Researcher: The target is the cyclin-dependent kinases regulatory subunit, with this sequence: MSKDIYYSDKYYDEQFEYRHVVLPKELVKMVPKTHLMTEAEWRSIGVQQSRGWIHYMIHKPEPHILLFRRPKTD

The starting nanobody, numbered sequentially along its chain, is: QVQLQESGGGLVQAGGSLRLSCAASAALSRFALMGWYRQAPGKERAAAAAAGLGGGATAADSVKGRFTISRDNAKNTVYLQMNSLKPEDTAVYYCAAVELSRSGRRYWGQGTQVTVSS

Predicted starting complex, target first:
Amino acid sequence: MSKDIYYSDKYYDEQFEYRHVVLPKELVKMVPKTHLMTEAEWRSIGVQQSRGWIHYMIHKPEPHILLFRRPKTD
Amino acid sequence: QVQLQESGGGLVQAGGSLRLSCAASAALSRFALMGWYRQAPGKERAAAAAAGLGGGATAADSVKGRFTISRDNAKNTVYLQMNSLKPEDTAVYYCAAVELSRSGRRYWGQGTQVTVSS
């Protein structure tokens, strides 16, 4: 199934915690090209991470890399 | 392998301005996040300002309104415009970039000293 999904280490700026997720080519077709995914949508692809992550932009040259961020909690 | 090279540091009087440059050896589109970090004497390295692929910029509260980050994709260069400098801004300023790779490897420049005299 989605065993080759790679999750980057987290990185930060002053406002956000970031992570990107690299999908195998087999899953790229499931990624919407015209809208940012809701939590339900990226979970349905097989992405497994804690709540609050926001798919915040589409990097068109490499659509298999999903860009996530969330506000820092403290 | 990516290299980041800073320039533009130096000594400046309080209230003055400096512009730091960070030239990357690769296209800026290869980085999820690029930014400027600083380390004052006796303190941990902390974020000053950062910009992501979508052009959004963030800045630490202590520098908001005074520091502006910008990108020149054609020159593979990120800038930090530093205005209204204070002695508290004295630090080594490092450029950093997070690569869009599976692990998200971070690259650092060597740092450039900024000293603000009163």

Modeller: Every structure and outcome here is a computed prediction, and none has been measured experimentally.

Researcher: The first trial is S101T, in the binder's CDR3, where the backbone of Ser101 hydrogen bonds to the target's His20. What happens?

Modeller: The substitution is predicted to weaken binding, so the starting design remains the baseline. The variant has no reliable placement on the target, which leaves no contacts to explain the result.

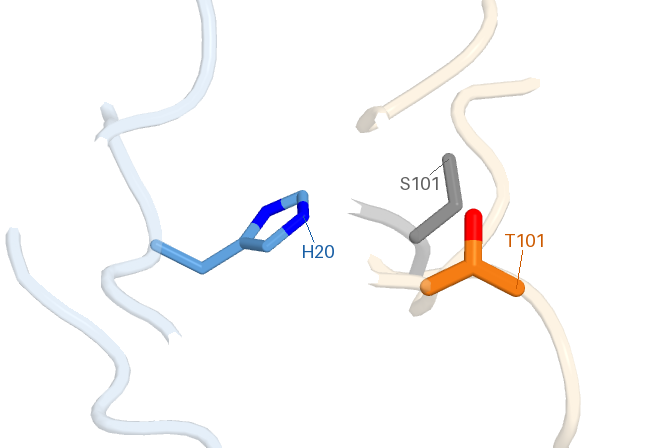
S101T beside the target's His20, with the old side chain in gray, the new one in orange and target residues in blue. Each close-up shows one of several predicted models, with close polar atoms joined by dashes; the discussion ignores those that don't recur across predictions.

Researcher: In CDR1, Leu33 rests against the target's Tyr11 and Tyr18. What does L33N do?

Modeller: It is predicted to diminish binding sharply and is dropped. No dependable bound arrangement emerges, but a polar amide is plausibly a poor replacement for a hydrophobic side chain lying against aromatic rings.

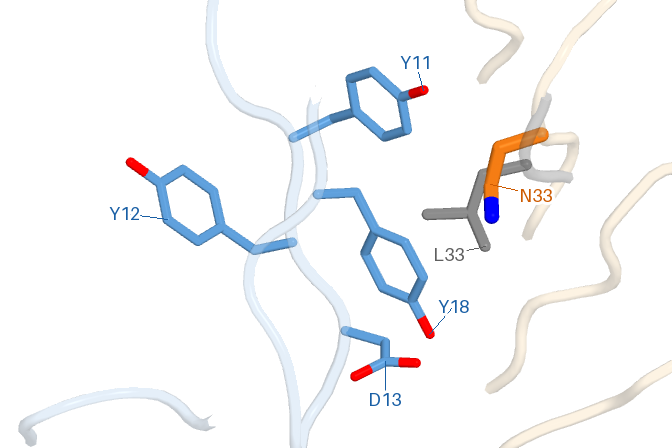
L33N with the target's Tyr11, Tyr12, Asp13 and Tyr18.

Researcher: The neighbouring binder residue, Ala32, also touches the target's Tyr11. How does A32L fare?

Modeller: This variant is predicted to bind far worse, so alanine stays. Its position on the target is uncertain, though one possibility is that a space suited to a methyl group cannot hold leucine.

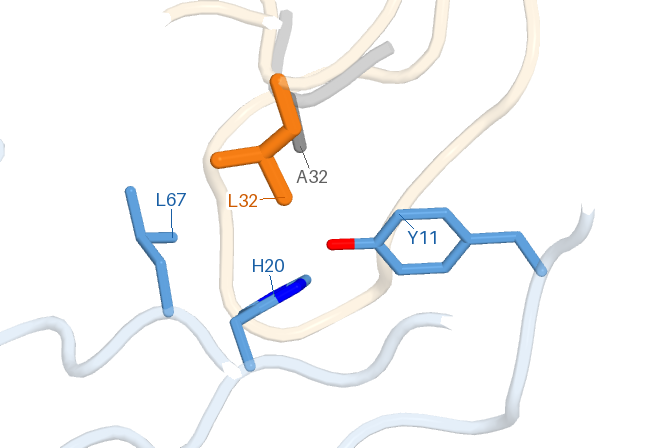
A32L with the target's Tyr11, His20 and Leu67.

Researcher: Thr58 in CDR2 hydrogen bonds to the target's Asp13 and lies against both it and Gln15. What about T58N?

Modeller: That is predicted to be harmful and is not kept. The complex is too uncertain to assign new contacts. Asparagine can also form hydrogen bonds, so polarity alone is probably not enough here.

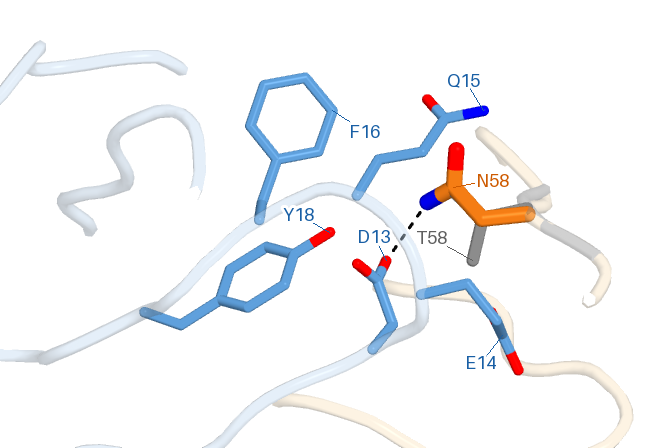
T58N with the target's Asp13, Glu14, Gln15, Phe16 and Tyr18.

Researcher: Ala50, also in CDR2, only grazes the target's Asp13. What comes of A50G?

Modeller: It is predicted to weaken binding, and the baseline stands. Glycine makes no lasting contact with the target, and the backbone hydrogen bond between binder Ser103 and target Asp9 disappears. The alanine methyl may help support the binder's own shape.

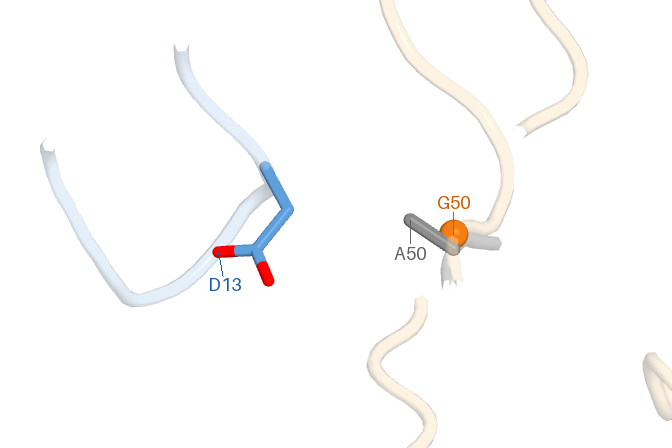
A50G beside the target's Asp13.

Researcher: Gly52, in the same loop, has no consistent contact with the target. How does G52A turn out?

Modeller: It is predicted to boost binding greatly, and this design becomes the baseline. Ala52 sits against the target's Tyr18. Meanwhile, in the binder's framework, Tyr37 loses its hydrogen bond to the backbone of target Tyr12, and Ala47 parts from target Glu14. The new methyl probably fills a gap beside the aromatic ring and may stiffen the loop, outweighing those losses.

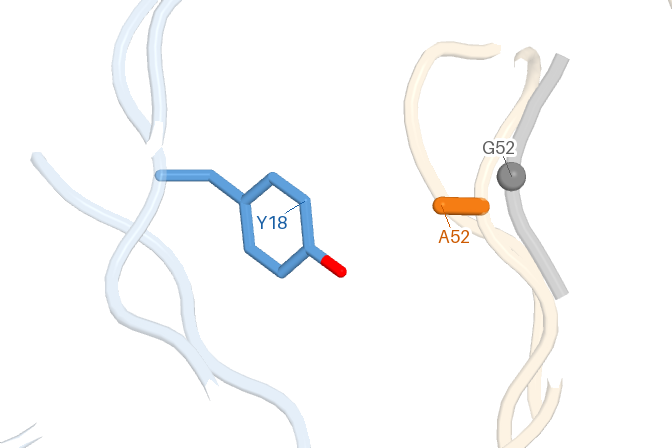
G52A beside the target's Tyr18.

Researcher: On this baseline, binder Ser101 still bonds through its backbone to target His20. What does S101T do here?

Modeller: The variant is again predicted to bind worse, so serine stays. Thr101 keeps that bond, but binder Arg102 loses a backbone hydrogen bond that it makes to target Ser8 in the baseline. Threonine branches close to the main chain and may nudge this stretch of CDR3 out of line.

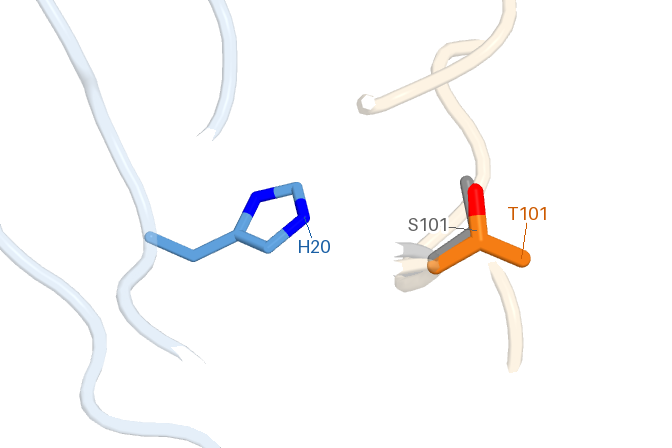
S101T in the Ala52 design, beside the target's His20.

Researcher: And L33N with Ala52 present? The binder's Leu33 still touches the target's Tyr11 and Tyr18.

Modeller: It is predicted to be very harmful and is discarded. Asn33 touches Tyr11 but not Tyr18. The binder's Leu53 leaves target His59, and CDR3 loses its backbone bonds to target Ser8 and Asp9. New hydrogen bonds, from binder Leu53 to target Tyr56 and from binder Arg102 to target Asp4, apparently cannot compensate. Leucine's reach across both tyrosines may help seat the whole binder.

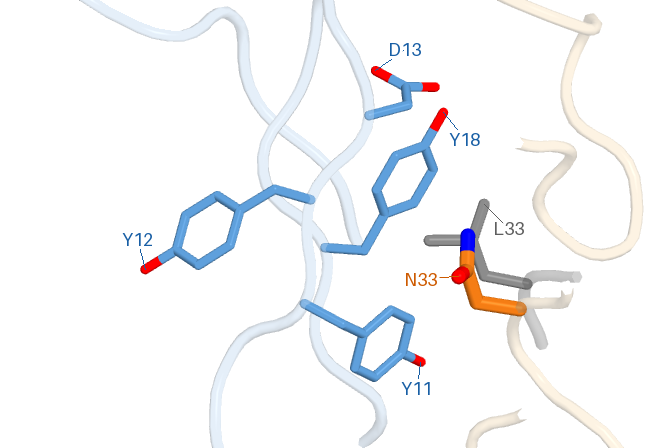
L33N in the Ala52 design, with the target's Tyr11, Tyr12, Asp13 and Tyr18.

Researcher: The binder's Thr58 now lies against the target's Asp13 and Gln15. What is the effect of T58V?

Modeller: Valine is predicted to diminish binding, so threonine remains. Val58 keeps those contacts and adds target Glu14. Binder Leu53 gains a backbone bond to target Tyr56 but leaves target Met57, and binder Arg102 loses its bond to target Ser8. Since valine mimics threonine's shape and asparagine its polarity, this acidic, polar loop seems to prefer both features together.

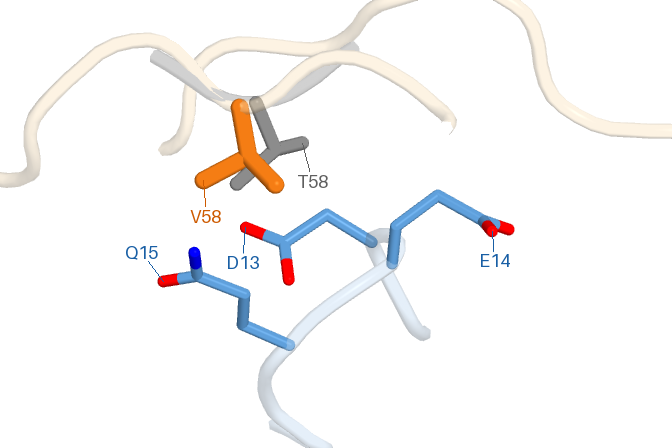
T58V with the target's Asp13, Glu14 and Gln15.

Researcher: In CDR1, the backbone of Ser29 hydrogen bonds to the target's His59. What about S29T?

Modeller: This substitution is predicted to strengthen binding and joins G52A in the baseline. Thr29 makes the same backbone bond, so the contacts do not explain the gain. Its branched side chain might steady the loop.

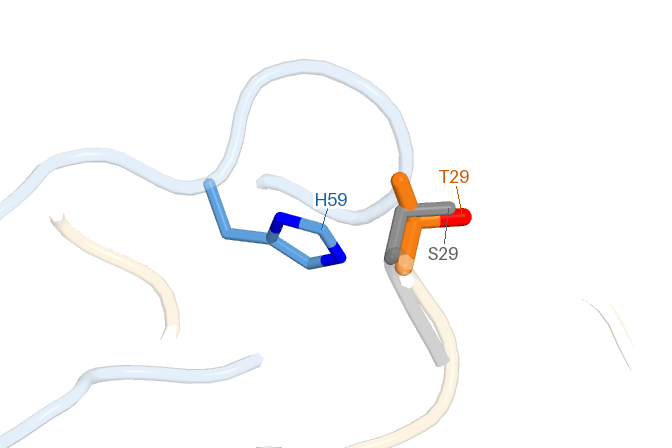
S29T beside the target's His59.

Researcher: How does S101N compare with that baseline, where binder Ser101 has its backbone bond to target His20?

Modeller: It is predicted to bind much worse and is set aside. The bond persists with Asn101, and the contacts offer no explanation. Taken with the threonine trials, this suggests that the position has little tolerance for side chains larger than serine.

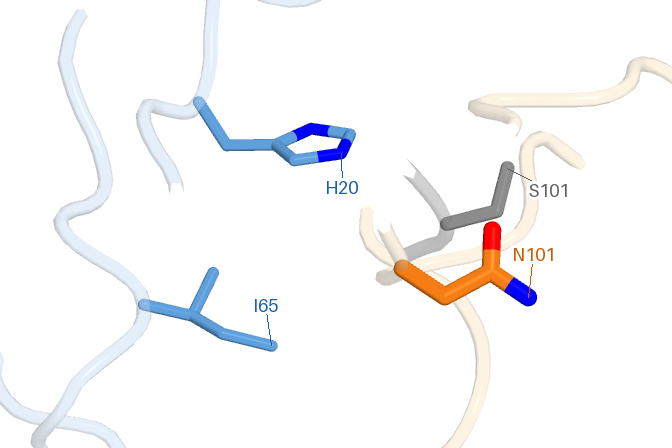
S101N with the target's His20 and Ile65.

Researcher: Leu53 in CDR2 nestles against the target's Met57 and His59. What happens with L53I?

Modeller: Isoleucine is predicted to weaken binding severely, so leucine is retained. Ile53 keeps both partners and also reaches the target's Leu67, so touching more residues need not mean a better fit. Moving the branch nearer the backbone may strain the loop or spoil the packing.

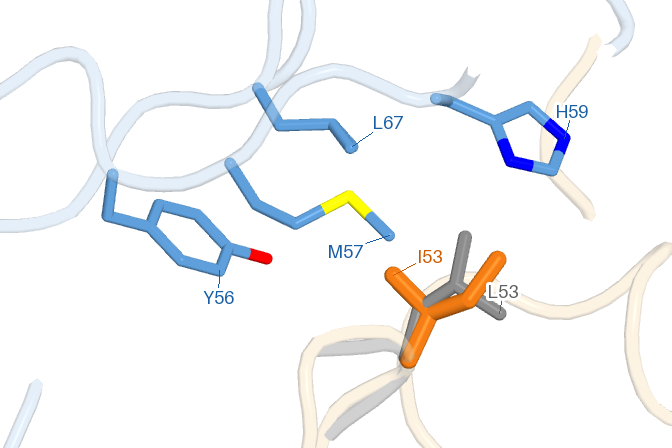
L53I with the target's Tyr56, Met57, His59 and Leu67.

Researcher: L33A puts a methyl group where the binder's leucine meets the target's Tyr11 and Tyr18. What is the result?

Modeller: It is predicted to be harmful, leaving the baseline unchanged. Ala33 reaches only Tyr11, and binder Thr29 and Ser103 lose their bonds to target His59 and Asp9, respectively. CDR2 gains contacts, with Ala50 against target Asp13, Leu53 bonding to target Tyr56 and Thr58 bonding to target Glu14. Alanine and asparagine both lose Tyr18, which suggests that position 33 needs length as well as hydrophobicity.

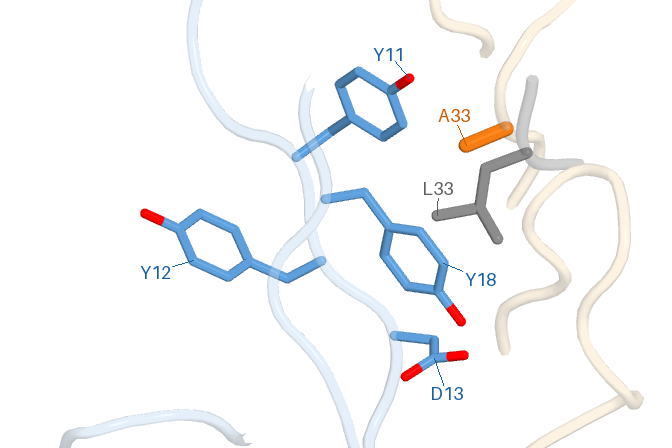
L33A with the target's Tyr11, Tyr12, Asp13 and Tyr18.

Researcher: What does L53M do, where the binder's leucine touches the target's Met57 and His59?

Modeller: Methionine is predicted to diminish binding and is not adopted. It touches the same residues, but binder Thr29 loses its backbone bond to His59. As isoleucine and methionine are both hydrophobic, leucine's particular shape is probably what suits this patch.

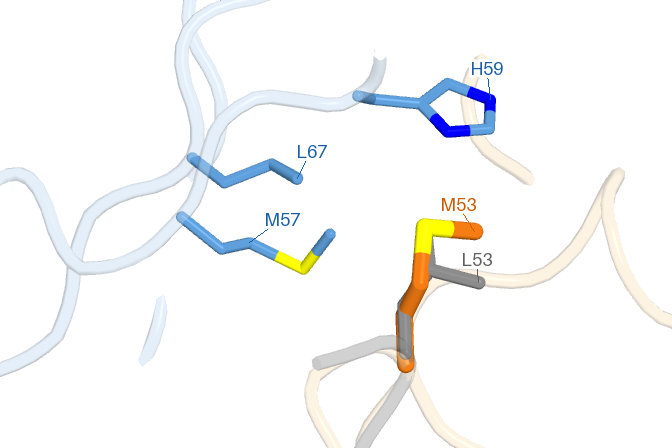
L53M with the target's Met57, His59 and Leu67.

Researcher: In CDR3, Leu100 sits against the target's His20, His59 and Ile65. How does L100M fare?

Modeller: The variant is predicted to bind far worse and is dropped. Met100 keeps His59 and Ile65 but trades His20 for target Leu67. Binder Tyr37 and Ala47 regain their contacts with target Tyr12 and Glu14, while binder Ser103 loses its bond to target Asp9. The flexible, unbranched chain may settle differently and shift CDR3.

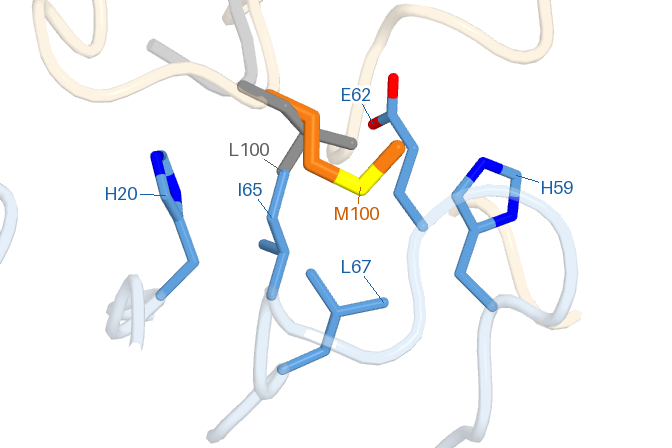
L100M with the target's His20, His59, Glu62, Ile65 and Leu67.

Researcher: And L100I, replacing that same leucine against the target's His20, His59 and Ile65?

Modeller: It too is predicted to diminish binding greatly, so leucine stays. Ile100 holds on to His59 and Ile65 but loses His20, and the bond between binder Ser103 and target Asp9 goes again. Both replacements share these losses, suggesting that leucine's fit against His20 helps position CDR3.

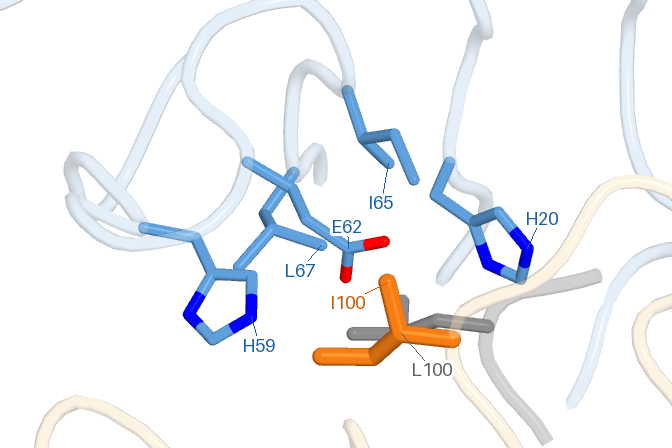
L100I with the target's His20, His59, Glu62, Ile65 and Leu67.

Researcher: Which design is best overall?

Modeller: The one carrying S29T/G52A, which is predicted to bind far better than the start and has a confidently modelled interface. Its sequence is: QVQLQESGGGLVQAGGSLRLSCAASAALTRFALMGWYRQAPGKERAAAAAAALGGGATAADSVKGRFTISRDNAKNTVYLQMNSLKPEDTAVYYCAAVELSRSGRRYWGQGTQVTVSS

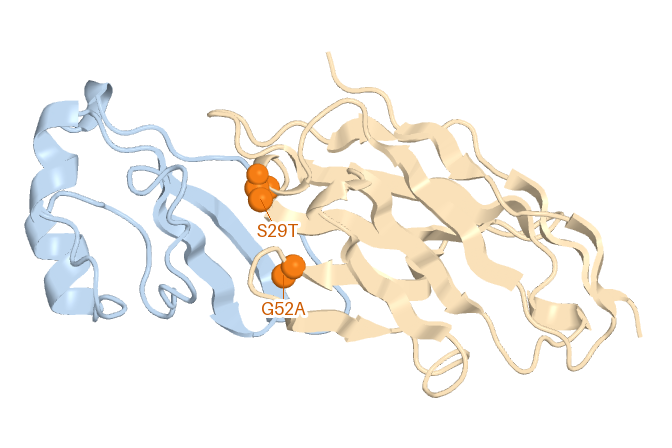
The whole final complex, with the target in pale blue, the binder in pale orange and the S29T/G52A side chains as orange spheres.

Researcher: What does this target want from a binder?

Modeller: The predictions favor closely fitted nonpolar side chains over the target's aromatic and hydrophobic surface. The binder's Ala32, Leu33 and Val98 cover target Tyr11, while its Leu33 and Ala52 meet target Tyr18. Binder Leu53 lies on target Met57 and His59, and binder Leu100 on target His20, His59 and Ile65. Among the residues tried, leucine is preferred at 33, 53 and 100, and alanine at 32, 50 and 52, with the methyl at 52 giving the largest predicted gain.

Around that core, they favor threonine at binder position 58, against target Asp13 and Gln15, and backbone hydrogen bonds from binder Thr29, Ser101 and Ser103 to target His59, His20 and Asp9, respectively. Binder Arg102 bonds to target Tyr6 and touches target Val22, although alternatives at 98, 102 and 103 are untested.

They disfavor extra bulk at binder positions 32 and 101, a short or polar side chain at 33, glycine at 50 or 52, and asparagine or valine at 58. At 53 and 100, even relatives of leucine as close as isoleucine and methionine are predicted to weaken binding.